Client: The target is the restriction-modification system control element Bcll, from Bacillota.

Target sequence: MDIIEVFAKNVKKYRNKMGLSQEAFVEKSGLHRTYISALECKKRSIDLDNLQKIADALEIGPYLLFKE

Starting minibinder: SEKELKKEANNFFDKLEKVGKEIAQNDDEVSPEQMERLKNLAKEAENISKRLEKYSKKKAKIMKEIAEVIKDYIEEAKKASQ

Consultant: All structures and binding effects here are computed estimates, untested by experiment.

Client: In the binder's first helix, N10 touches the target's D47 and hydrogen-bonds to its L48 backbone. Does N10Q weaken binding?

Consultant: No, predicted binding looks unaffected. The longer amide bonds to the target's I46 backbone instead, perhaps an even trade. The parent sequence stays.

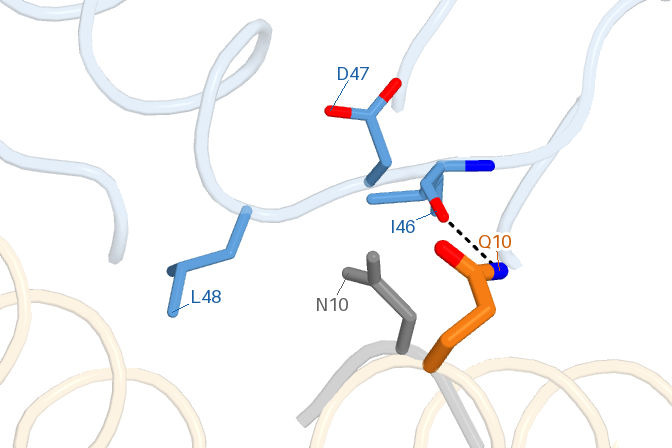
N10Q near target I46, D47 and L48, with the old side chain gray, the new orange and target residues blue. Here and below, any dashes link polar atoms that lie close in one sampled model; only those that persist from model to model count as bonds in the text.

Client: Binder K6 forms a salt bridge with target D49, and M63, in helix three, touches target L48. E17 lies against the target's I3 and I4 and hydrogen-bonds to its S45 and I46 backbone. Is the K6P, E17D, M63G mutant a weaker or stronger partner?

Consultant: Weaker, the models suggest. P6 and G63 lose their contacts, while the shorter D17 loses both hydrogen bonds and sits near the target's like-charged D2. Proline and glycine may also destabilize the helices.

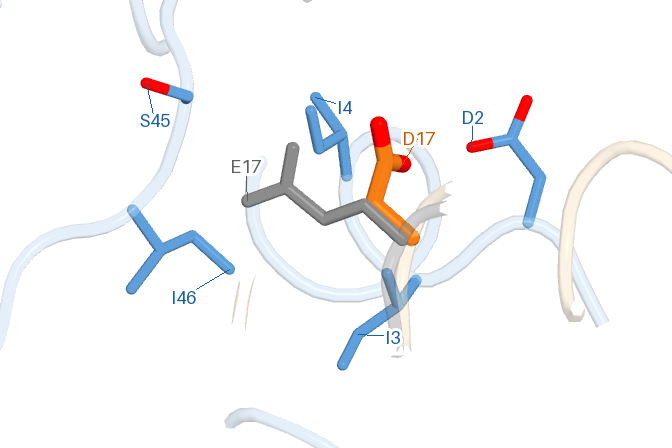
E17D near target D2, I3, I4, S45 and I46.

Client: Binder A9 touches target L48, and F13 rests on target I46, L48 and L51. D28, in a loop, hydrogen-bonds to the target's M1 backbone, and D72 to its Y63. Would you keep or drop A9V, F13V, D28S and D72P together?

Consultant: Drop them; predicted binding suffers badly, and no reliable complex emerges. Shrinking F13 could leave a hydrophobic gap, and proline could disrupt helix three.

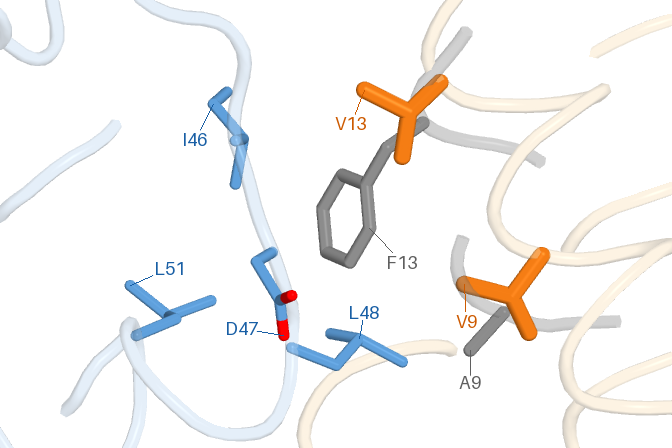
F13V and A9V near target I46, D47, L48 and L51.

Client: Returning to the binder residues facing target D49, S45 and L48, are K6E, E17K and M63E likely to strengthen binding?

Consultant: No, they probably weaken it greatly, and the placement becomes uncertain. Plausibly, two charge reversals spoil polar pairings while the third substitution puts an acid against leucine.

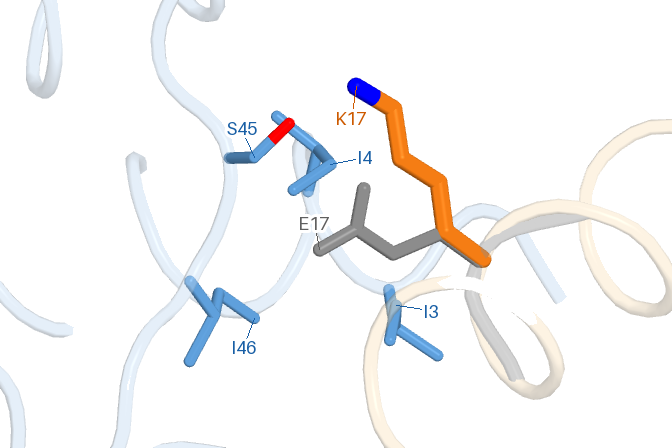
E17K, overlaid on the earlier design's pose, near target I3, I4, S45 and I46.

Client: Binder I62 nestles among target L48, L51, Q52 and P62, and V69 meets target Y63 and F66. Do I62M and V69E, with E17Y at the hydrogen-bonding position, weaken binding?

Consultant: Yes, sharply in the prediction, which finds no convincing arrangement. A charge facing aromatic rings may be costly, as may losing E17's carboxylate.

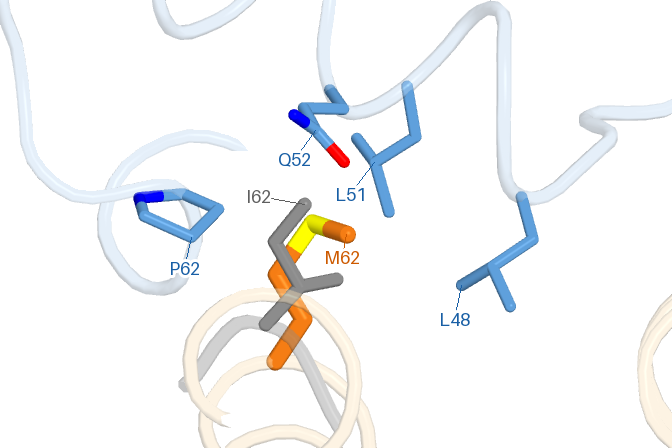
I62M near target L48, L51, Q52 and P62.

Client: Binder F13 covers the target's I46 patch, L16 touches its I3, and E76 has no lasting contact. Is the F13W, L16F, E76G mutant weaker or stronger?

Consultant: Apparently neither, in the models. W13 trades target L48 for F66, and F16 still meets I3. New contacts with the target's M1 and D2 may offset those lost around its L48 and D49. The parent sequence stands.

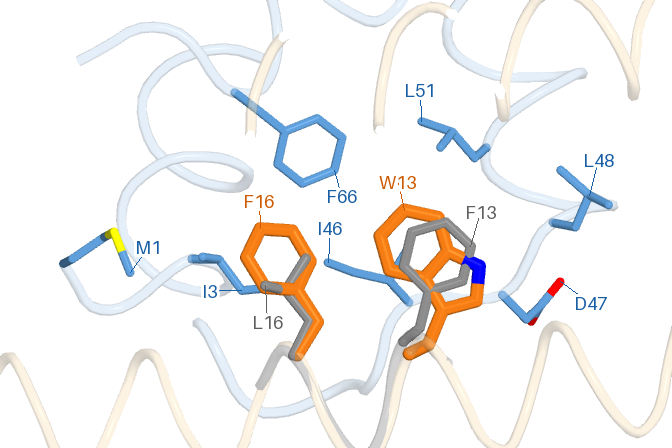
F13W and L16F near target M1, I3, I46, D47, L48, L51 and F66.

Client: D14, in the binder's first helix, has no stable target contact. Would you keep or drop D14R?

Consultant: Keep it; predicted binding improves, making this the parent sequence. R14 shows no stable contact in this model either, so the contacts leave the gain unexplained.

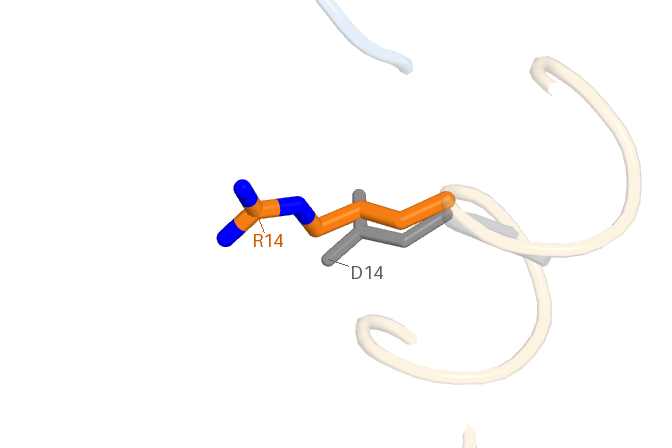
D14R, with no target residue close enough to draw.

Client: Binder A9, N10 and F13 surround the target's L48, with N10 also bonding to its D47. Are A9S, N10D and F13R likely to strengthen binding?

Consultant: No, they probably weaken it severely, with no trustworthy binding mode. I suspect D10 repels target D47 and R13 suits the hydrophobic patch poorly.

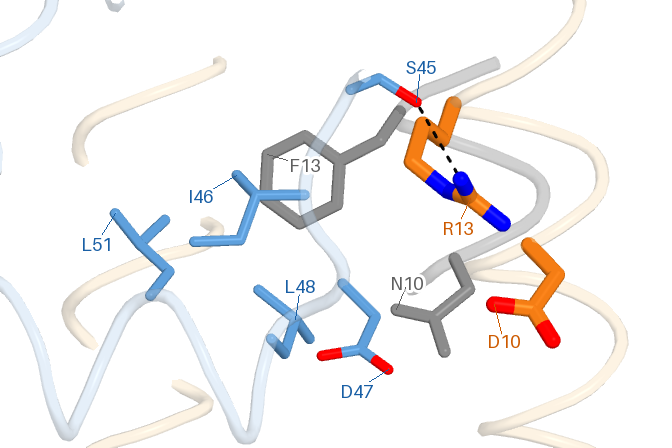
F13R and N10D near target S45, I46, D47, L48 and L51.

Client: Binder L16 touches target I3, and I66 target F66. E65 lies against the target's P62 and Y63, bonding to the latter's backbone. Do L16V, E65D and I66Q weaken binding?

Consultant: No, binding looks unchanged in the models. V16 and Q66 retain their partners, and D65 leaves target P62 but keeps the hydrogen bond, which may suffice. None is adopted.

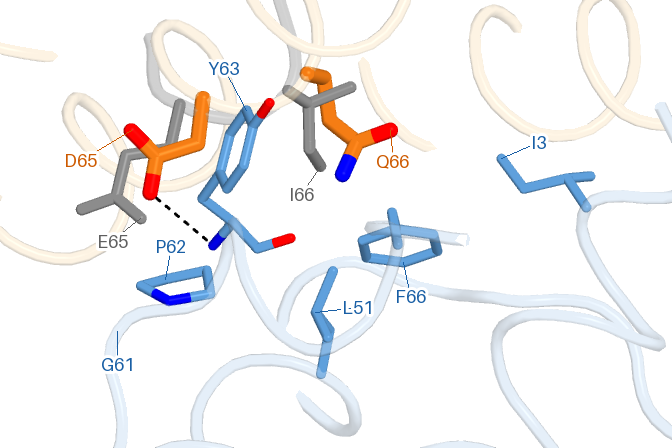
E65D and I66Q near target I3, L51, G61, P62, Y63 and F66.

Client: Binder E17 bonds to target S45 and I46, V69 meets the target's aromatic pair, and L38, in helix two, has no regular contact. Is the E17V, L38I, V69T mutant weaker or stronger?

Consultant: Much weaker, by prediction. V17 touches only target I4, T69 merely grazes the rings, and binder E68 and D72 lose target Y63. Losing both hydrogen bonds and hydrophobic cover could explain it.

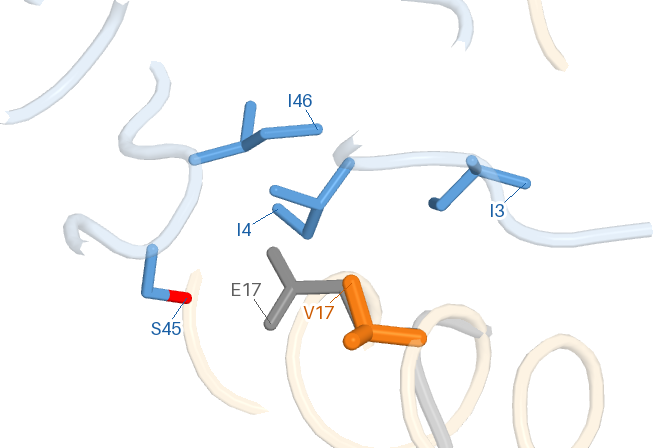
E17V near target I3, I4, S45 and I46.

Client: Binder M63 rests against target L48. Would you keep or drop M63L?

Consultant: Either way; predicted binding doesn't shift, so M63 stays. Leucine only brushes target L48, suggesting that this contact contributes little.

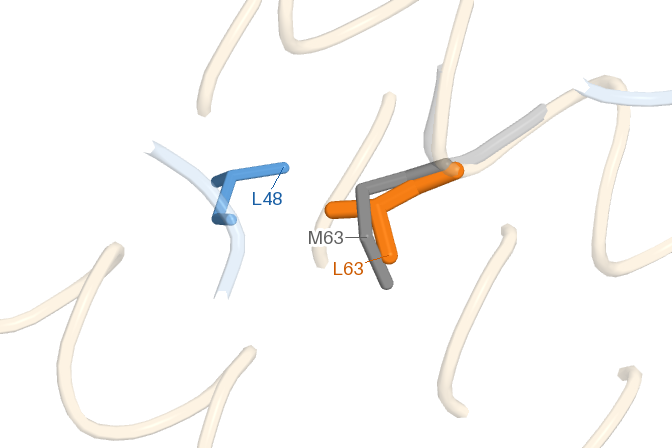
M63L near target L48.

Client: Binder D28 bonds to the target's M1 backbone, I66 touches its F66, and E68 its Y63. Are D28E, I66M and E68Q likely to strengthen binding?

Consultant: Yes, likely, and this becomes the parent sequence. All three keep the same partners, so the reason is unclear. Flexible methionine might fit the ring better, but no substitution can be credited individually.

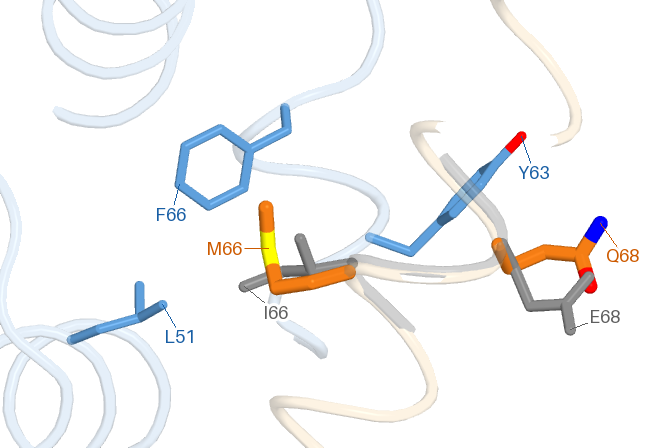
I66M and E68Q near target L51, Y63 and F66.

Client: Binder K59 touches target L48, pairs with its D49 and hydrogen-bonds to its Q52. Does K59R weaken binding?

Consultant: No, the prediction hardly moves. Arginine preserves those interactions, so either long, positive side chain seems suitable. K59 remains.

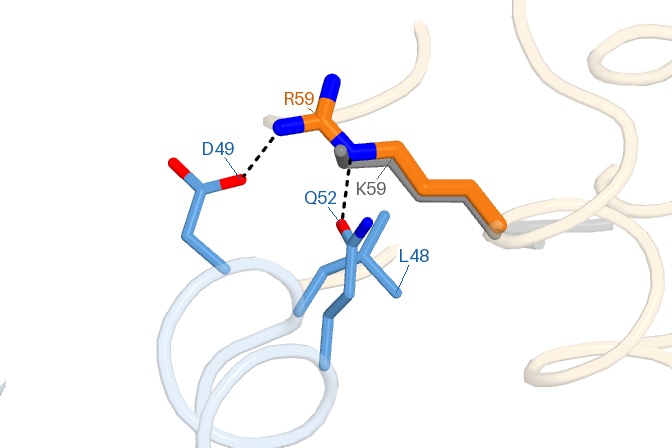
K59R near target L48, D49 and Q52.

Client: Binder E65 spans target G61, P62 and Y63. Is the mutant with E65D alone weaker or stronger?

Consultant: Neither, as modeled. Aspartate loses target G61 but keeps the Y63 backbone bond, probably the more useful interaction. The parent sequence is unchanged.

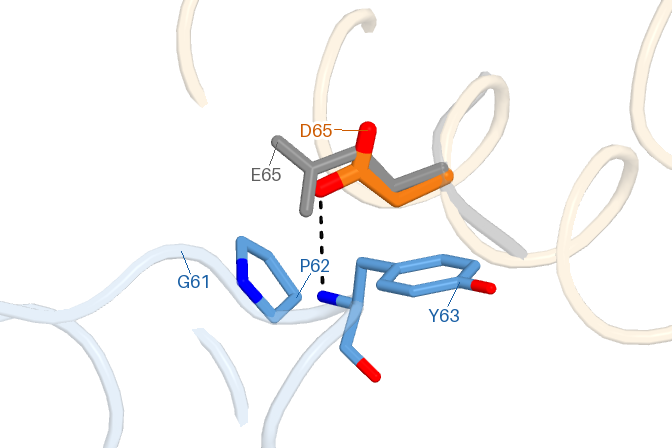
E65D near target G61, P62 and Y63.

Client: E33, in the binder's second helix, makes no persistent target contact. Would you keep or drop E33K?

Consultant: Either way; computed binding holds level, and E33 stays. Lysine also finds no partner, which may be why the charge reversal is tolerated.

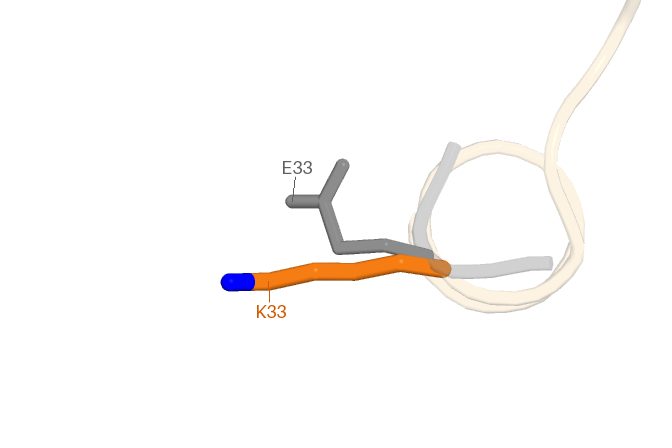
E33K, with no target residue close enough to draw.

Client: Binder L16 touches target I3, while E17 and E65 bond to the target's backbone. Are L16F, E17Y and E65K likely to strengthen binding?

Consultant: No, they probably weaken it considerably. Y17 touches more of the target, including F66, but both it and K65 lose their hydrogen bonds. F16 still meets target I3 and was tolerated earlier, so the lost acids are the likelier cause.

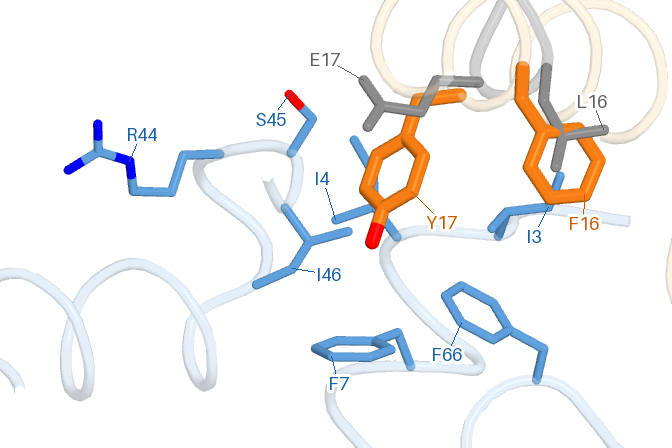
E17Y and L16F near target I3, I4, F7, R44, S45, I46 and F66.

Client: Binder E36, also in helix two, has no consistent target contact. Does E36Q weaken binding?

Consultant: No, predicted binding is about the same, presumably because glutamine also stays clear of the target. E36 is retained.

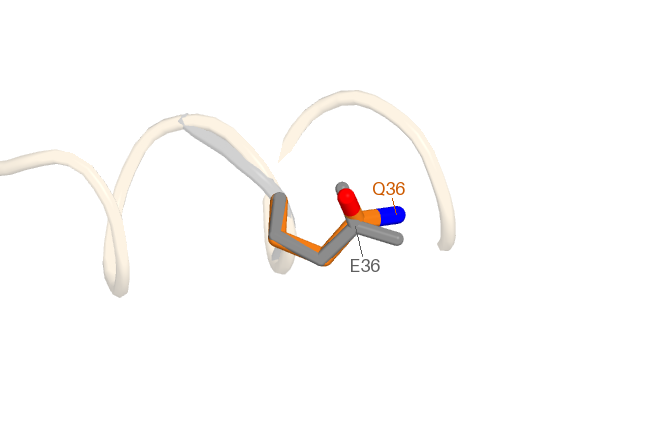
E36Q, with no target residue close enough to draw.

Client: Binder E2 and E4 lack stable target contacts, I62 sits by target L48 and L51, and E65 bonds to target Y63. Is the E2L, E4G, I62V, E65D mutant weaker or stronger?

Consultant: Stronger, the models indicate, so it becomes the parent sequence. V62 retains isoleucine's partners, D65 keeps the backbone bond, and L2 and G4 stay off the target. E65D alone was neutral, hinting at the other substitutions or their combination, but the contacts offer no explanation.

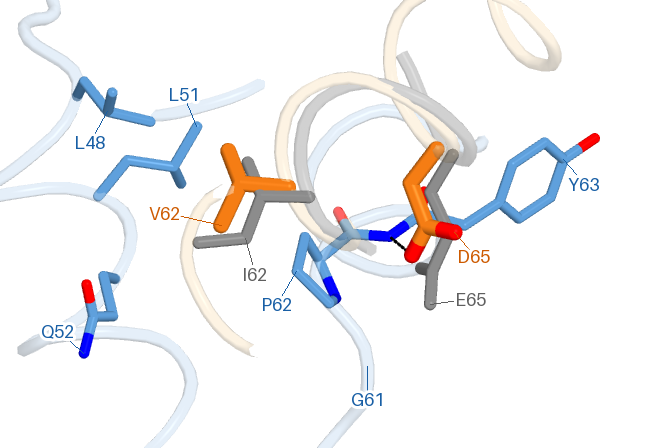
I62V and E65D near target L48, L51, Q52, G61, P62 and Y63.

Client: Which design is best overall?

Consultant: That last mutant, carrying E2L, E4G, D14R, D28E, I62V, E65D, I66M and E68Q. It is predicted to bind far better than the start, with a confidently modeled interface in which R14 now touches the target's S45 and bonds to its I46 backbone.

Final sequence: SLKGLKKEANNFFRKLEKVGKEIAQNDEEVSPEQMERLKNLAKEAENISKRLEKYSKKKAKVMKDMAQVIKDYIEEAKKASQ

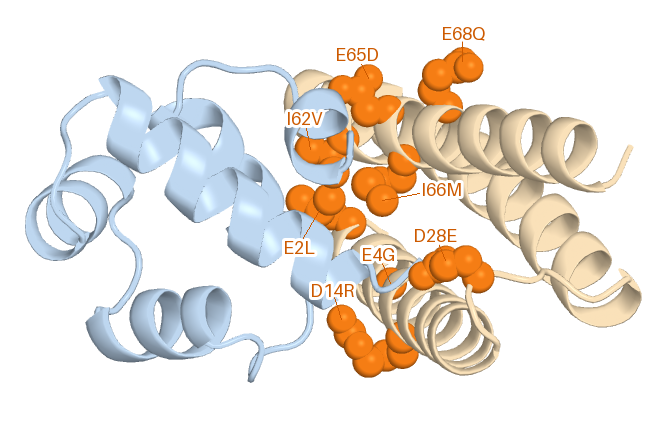
The final complex, with the target pale blue, the binder pale orange and side chains differing from the start as orange spheres.

Client: What does this target want from a binder?

Consultant: The predictions favor hydrophobic cover from helices one and three: an aromatic at binder position 13 against target I46 and L51, valine or isoleucine at 62 beside target L48, and valine at 69 against target Y63 and F66. Binder positions 16 and 66 are more permissive.

Around that core, they favor glutamate at binder position 17, an amide at 10 and either acid at 65, all bonding to the target's backbone. Arginine is preferred to aspartate at 14. Positive side chains at 6 and 59 pair with target D49, and one at 58 with target D56.

They disfavor replacing the binder's E17, putting charges against the hydrophobic patches, reversing the charge at 6 or 65, and placing proline in the contacting helices. Those warnings come from combined substitutions, so each one's individual cost remains uncertain.